User: The target is an Arcadin 1 domain-containing protein from a Thermoprotei archaeon.

Target sequence: MTRLIFAPPLPLNAFQGKTISIKVRRLSIEELRHLVEQYKQHGVEIVNFIRHPSTVKLLNQLLGLNMQPSSELYQYQQGDIIIVVGLRRPVRGQEVEVKPEDLDVAIVEKVEVGS

Starting binder: DDVDITFERNPEVDDPDVTVVMVTIEGVDGLTFELTLYIDKNDRVLGVTKRISGGGSSLTDADKLEVLRDLLALAYFLFGLDTDNFEDVFAQLQ

Predicted complex (target, then binder):
């Protein structure tokens, strides 16, 4: 069953194998919203690996979701579709409201892992 | 608009702590753009090379640099690379 994954920027060592091939494209917030609505209507499992509480709260608000911040590290599972969400500016050590304009979003599909 | 990224923990590199990441976009006015990034274990880009292939394009050198910049920025974002040296790395592509 296909999963839609929300993840922070993907550390290179999160993938198992010598060679990894992915297809990626950037998404606008509106493209993300539309895509998520389609997956919700098709009953696709949505799983979150983003740790930053303010980012998760903003995503829930924008997308009509109820995700919880996660302390788990993402491990790729065959067939996963990954929404990578990052911040355009750092928010370390500051209580700064995260706005939609602060988000960088990309979708990663068709992951192939070789050994 | 899809970008293909291939990366390899390449045993052919003299330093086993270096990851090689290749970022490719095809079909940009008939051209294929490839970036190769050499990344250390602290997510810092050590170096970059480029290859542009294909023919019959009307893109200017400035247009091509903008494509390369966009690919580099995508890699930095996707893998959470240390951004302190982004402009220095981009300068190597000129």
């Amino acid at each position: 069953m296909t999963r839609l994954i929300f993840a922070p920027p993907l550390p290179l060592n999160a993938f198992q194998g010598k060679t990894i091939s992915i297809k990626v494209r950037r998404l606008s917030i509106e493209e993300l919203r539309h895509l998520v609505e389609q997956y919700k209507q098709h009953g696709v499992e949505i799983v979150n690996f983003i740790r930053h509480p303010s980012t998760v709260k903003l995503l829930n608000q924008l997308l009509g979701l109820n995700m919880q911040p996660s302390s788990e590290l993402y491990q790729y599972q065959q067939g996963d579709i990954i929404i990578v969400v990052g911040l355009r500016r750092p928010v370390r050590g500051q209580e700064v409201e995260v706005k939609p304009e602060d988000l960088d979003v990309a979708i990663v599909e068709k992951v192939e892992v070789g050994s | 608009d899809d970008v293909d990224i291939t990366f390899e923990r390449n045993p052919e590199v003299d330093d086993p702590d270096v990851t090689v990441v290749m970022v490719t976009i095809e079909g940009v006015d008939g051209l294929t753009f490839e970036l190769t990034l050499y990344i250390d274990k602290n997510d810092r880009v050590l170096g970059v090379t480029k290859r542009i292939s294909g023919g019959g394009s009307s893109l200017t050198d400035a247009d091509k640099l903008e494509v390369l910049r966009d690919l580099l920025a995508l890699a930095y974002f996707l893998f959470g690379l240390d951004t302190d040296n982004f402009e220095d790395v981009f300068a190597q592509l000129q």

Advisor: Every structure and binding outcome here is a prediction, with no measurement behind it.

User: Is A73K+F77Y expected to increase affinity?

Advisor: No, a large decrease is expected. On the binder's second helix, Lys73 loses alanine's marginal contact with target Arg26. Tyr77 adds hydrogen bonds to the target backbone but gives up phenylalanine's contact with target Val105. Burying a hydroxyl may cost more than those bonds repay, though either swap could be responsible.

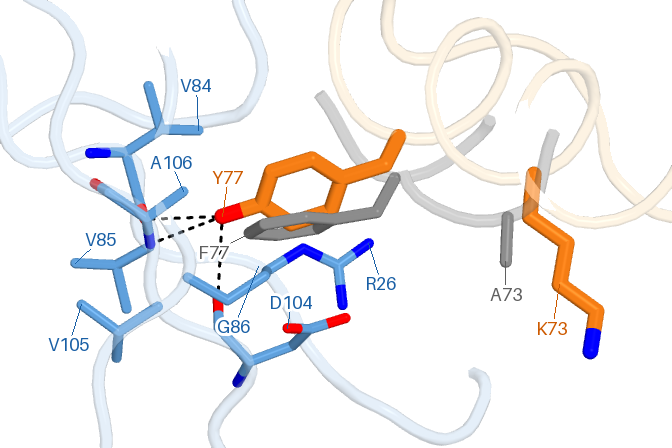
A73K+F77Y near target Arg26, Val84 and Asp104 to Ala106, with old side chains gray, new ones orange and target residues blue. Only one of the repeated predictions is pictured each time, with dashes for its possible hydrogen bonds; only those that persist from model to model count as bonds in the text.

User: Does D2N+F79E cost us any binding?

Advisor: Yes, a heavy loss is predicted. Binder Asn2 gains a hydrogen bond to target Arg25, and Glu79 one to the backbone of target Leu12. However, a charge replaces the ring beside that leucine, and binder Phe7 and Ile39 lose hydrophobic contacts. That patch probably prefers nonpolar partners.

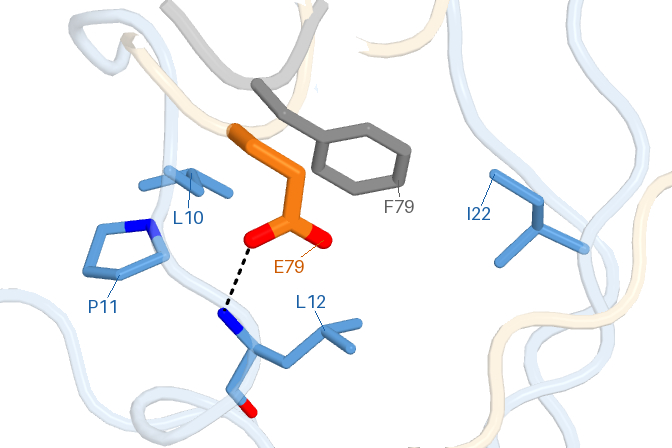
F79E beside target Leu10, Leu12 and Ile22.

User: What is the expected effect of L74F+F77H?

Advisor: It is expected to diminish binding sharply. Binder Phe74 meets target Val24 and Arg26, as leucine does. His77 hydrogen-bonds to target Asp104 but lets go of Val84, Val105 and Ala106, suggesting that a smaller, polar ring fills this site poorly.

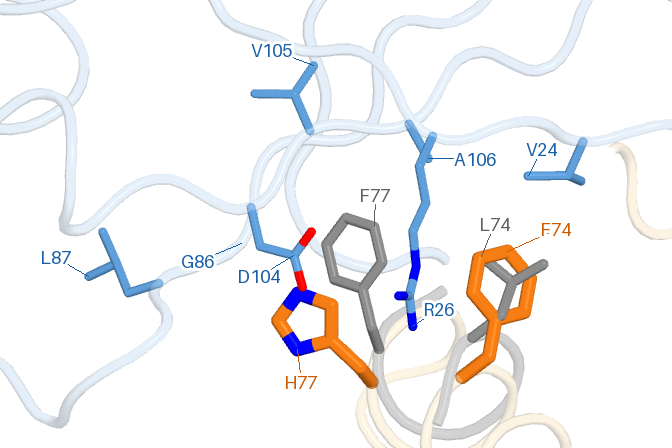
L74F+F77H near target Val24, Arg26, Gly86 and Asp104.

User: What verdict would you give F7L+L78V?

Advisor: Favourable; predicted binding goes up, and this mutant becomes the parent sequence. Binder Leu7 and Val78 keep their backbone hydrogen bonds to target Ile20 and Leu10, respectively, while shedding the larger side chains' hydrophobic contacts. Binder Thr6 gains a hydrogen bond to target Ser21, and Phe77 reaches target Val85. Less bulk may let the binder settle better, but neither swap is tested alone.

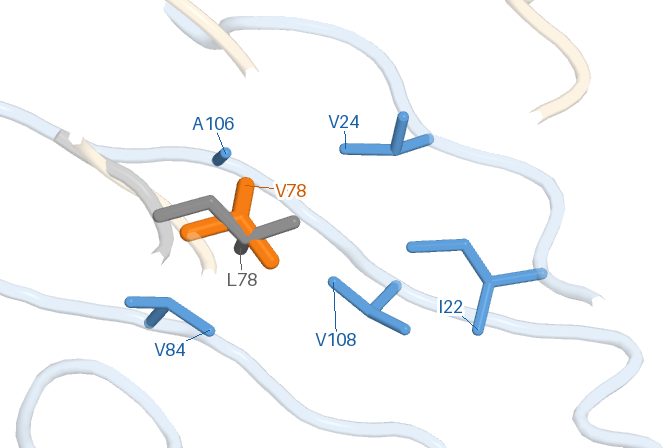
L78V near target Val24, Val84 and Val108.

User: Does D70E+F77I gain or lose affinity against the parent sequence?

Advisor: It loses a great deal of predicted affinity. Neither acid at binder position 70 holds a contact. Ile77 touches only target Arg26 and Asp104, whereas phenylalanine covers Pro9, Val84 to Gly86 and Asp104 to Ala106. Shape seems to matter here as well as hydrophobicity.

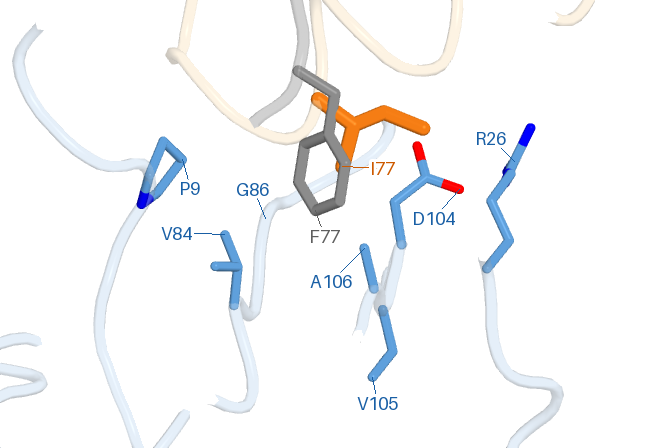
F77I near target Arg26, Val84, Gly86 and Asp104.

User: How does D2L+T6N look for binding?

Advisor: Poor; modelled binding deteriorates. Binder Leu2 escapes aspartate's repulsion with target Glu109 but forfeits its salt bridge to Arg25. Asn6 keeps threonine's hydrogen bond to target Ser21. The missing bridge may matter, as may binder Phe77 and Phe79 losing target Gly86 and Ile22.

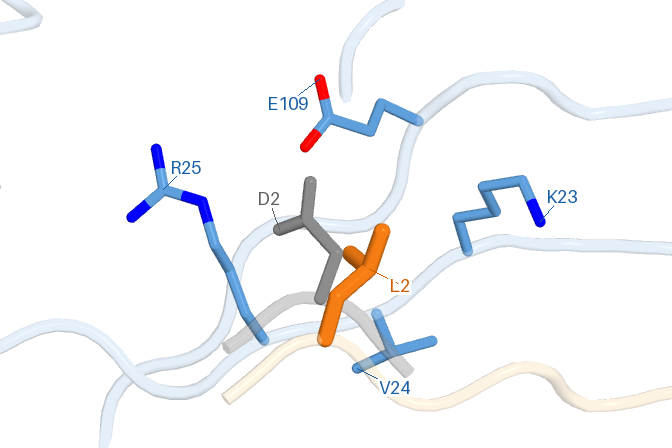
D2L near target Lys23, Arg25 and Glu109.

User: Is L74F+F77S expected to increase affinity?

Advisor: No, a steep decrease is expected. Binder Phe74 extends leucine's contacts to target Arg25 and Ala106, but Ser77 offers only a hydrogen bond to target Asp104. Removing that ring probably leaves a hydrophobic surface uncovered.

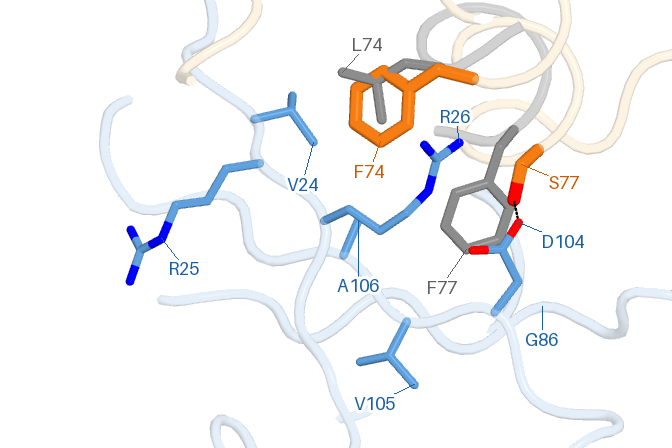
L74F+F77S near target Val24 to Arg26 and Asp104 to Ala106.

User: Does D1L+F79Y cost us anything?

Advisor: Yes, some predicted binding is lost. Binder position 1 only grazes the target either way. Tyr79 stays against target Leu12 but trades Ile22 for Leu10, so the added hydroxyl may unseat the ring.

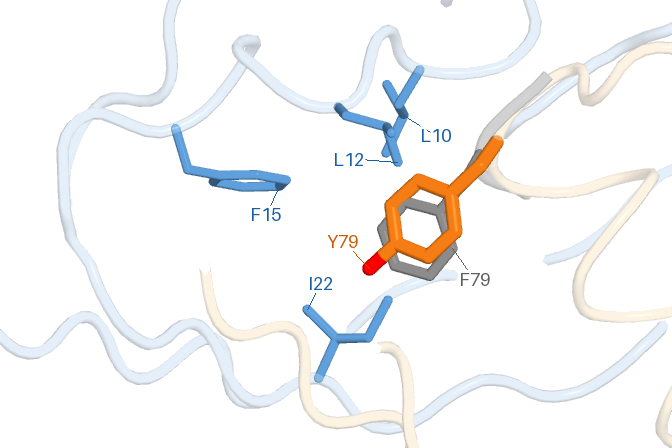
F79Y among target Leu10, Leu12, Phe15 and Ile22.

User: What should I expect from F77M+F79L?

Advisor: Diminished binding is expected. Binder Met77 keeps target Gly86, Asp104 and Ala106 but loses Pro9 and the valines. Leu79 keeps target Leu12 but loses Ile22. These aliphatic chains apparently cover less than the rings do.

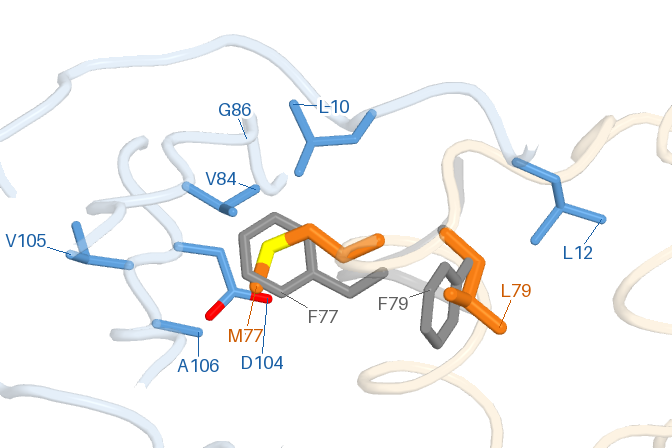
F77M+F79L near target Leu12, Val84, Gly86 and Asp104.

User: What is your verdict on R9D+L74F?

Advisor: Neutral; predicted binding is about flat, so the parent sequence stays. Binder Asp9 loses arginine's hydrogen bonds to the backbone of target Leu12, Phe15 and Lys18, while Phe74 adds target Arg25. The binder repositions, and new bonds from its backbone to target Lys18 may compensate. Phe74 looks tolerable, which points to position 77 in the earlier mutants containing L74F.

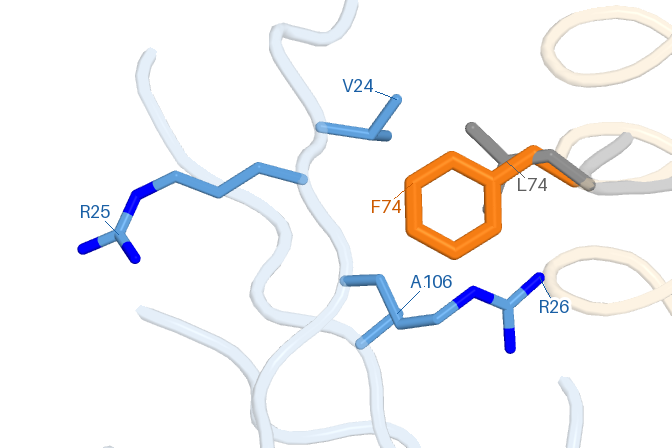
L74F beside target Val24, Arg25 and Arg26.

User: Does D1N+D4S gain or lose affinity?

Advisor: Neither; predicted affinity is roughly conserved, and the swaps are not kept. Binder position 1 remains peripheral. Ser4 replaces aspartate's salt bridge to target Lys23 with a hydrogen bond, which seems an adequate substitute.

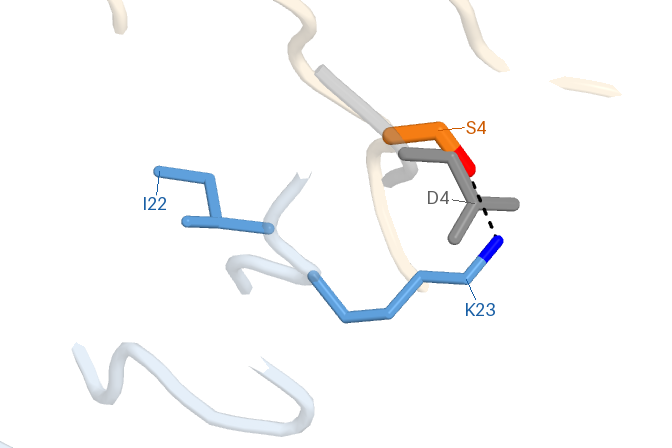
D4S near target Ile22 and Lys23.

User: How does V3I+L7Y look?

Advisor: Promising: modelled binding improves, and this becomes the parent sequence. Binder Ile3 and Tyr7 make no lasting contact, losing the backbone hydrogen bonds to target Val24 and Ile20. Instead the binder docks differently, pairing its first strand with the target: binder Val20 bonds to the backbone of target Lys18 and Ile20. The gain probably comes from this new arrangement, though neither swap can be credited alone.

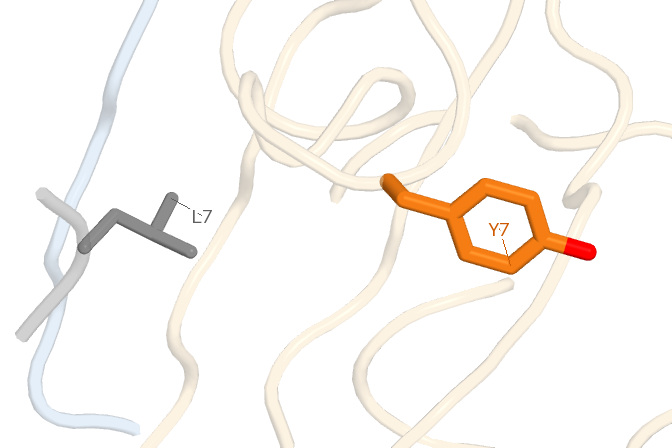
L7Y, with the old binder laid onto the new pose and no target residue close enough to draw.

User: Is L74E+G80L expected to increase affinity?

Advisor: No, a large decrease is expected. Binder Glu74 forms a salt bridge with target Arg26 but abandons leucine's contacts with Val24 and Arg25. Leu80 adds a backbone hydrogen bond to target Leu10, where glycine only brushes Pro9. Lost nonpolar contact or the loop's lost flexibility may outweigh these bonds.

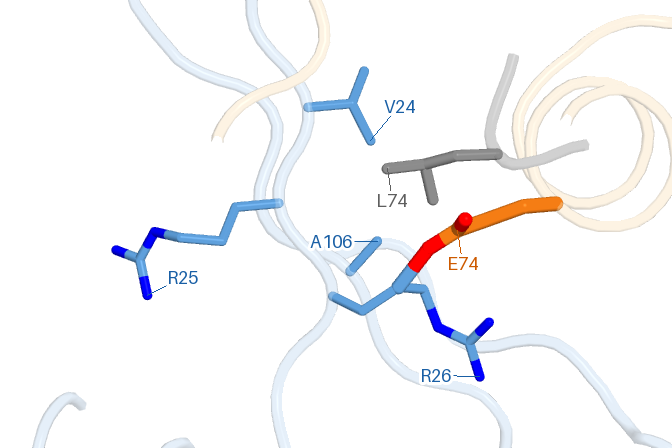
L74E beside target Val24, Arg25 and Arg26.

User: Does V20R+T24S cost us binding?

Advisor: Yes, a loss is predicted. Both binder positions keep their backbone pairing, and Ser24 even adds a bond to target Ile22, so the contacts don't explain it. Valine and threonine are beta-branched and favour strands, so replacing them may loosen this one.

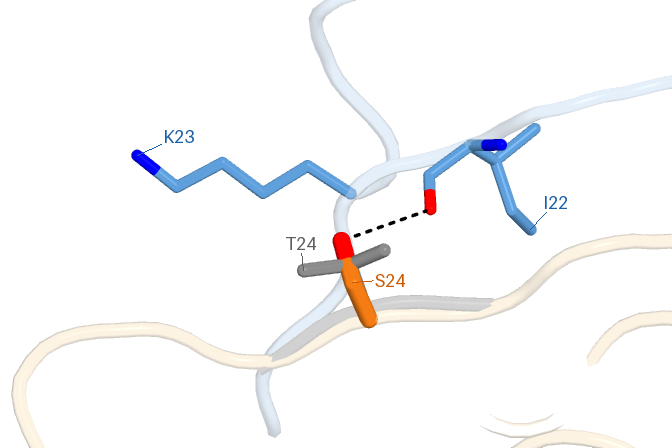
T24S near target Ile22 and Lys23.

User: What is the expected effect of D14Y+I25M?

Advisor: It is expected to diminish binding greatly. Binder Tyr14 loses aspartate's faint contact with target Lys18, and Met25, like isoleucine, only skims target Val24. Such small changes don't account for the drop; the binder's own fold may be affected.

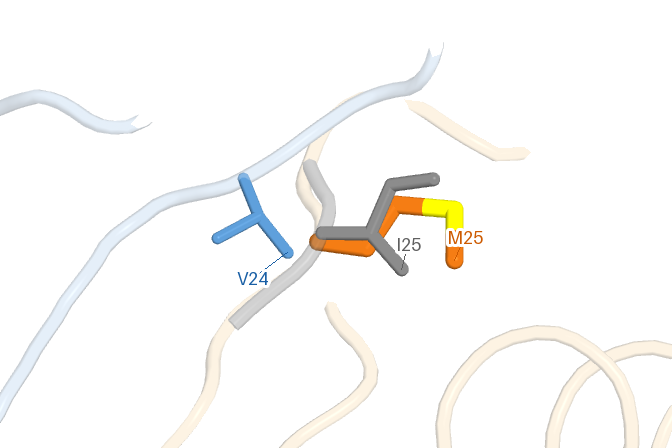
I25M near target Val24.

User: What verdict would you give T24R+L74I?

Advisor: Unfavourable; predicted binding goes down. Binder Arg24 loses threonine's backbone bonds to target Ile22 and Val24, and Ile74 loses leucine's contact with target Arg25. The binder moves, its Val20 unpairs and its N-terminal segment returns to the target, suggesting that the strand pairing is easily upset.

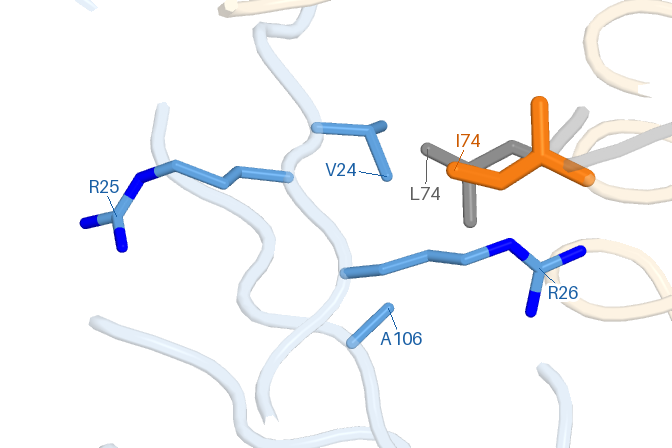
L74I beside target Val24, Arg25 and Arg26.

User: Which design is best overall, and what does this target want?

Advisor: The best carries V3I+F7Y+L78V relative to the start. It is predicted to bind far better, with a confidently modelled interface.

Final binder: DDIDITYERNPEVDDPDVTVVMVTIEGVDGLTFELTLYIDKNDRVLGVTKRISGGGSSLTDADKLEVLRDLLALAYFVFGLDTDNFEDVFAQLQ

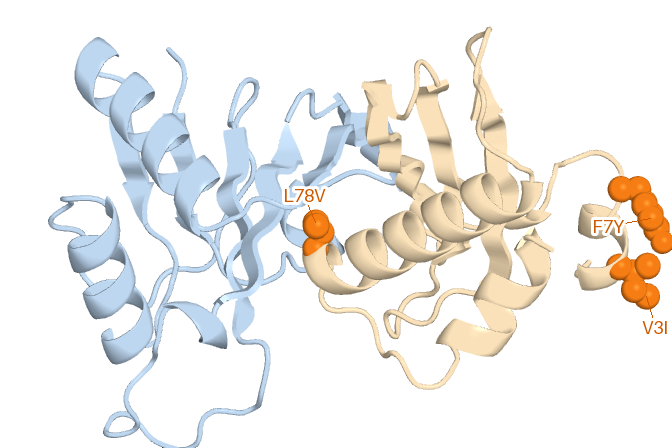
The final complex, with the target pale blue, the binder pale orange and side chains that differ from the start as orange spheres.

The predictions favour a binder strand paired along target Lys18 to Val24, through the backbones of binder Val20, Met22 and Thr24, with beta-branched side chains at 20 and 24. Binder Glu26 adds a salt bridge to target Lys23, while Ile3 and Tyr7 accompany this arrangement without steady contacts of their own.

They also favour nonpolar packing from the binder's second helix: Phe77 over target Val84 to Gly86 and Asp104 to Ala106, Phe79 against target Leu12, Phe15 and Ile22, leucine or perhaps phenylalanine at 74 beside target Val24 to Arg26, and a compact Val78 against target Val108. Binder Thr19 and Ile39 help cover target Leu12.

Every mutant replacing Phe77 or Phe79 is predicted to bind worse, although each carries a second swap. The predictions therefore favour keeping both rings, leaving the pairing strand intact, and not trading hydrophobic coverage for a hydrogen bond or salt bridge.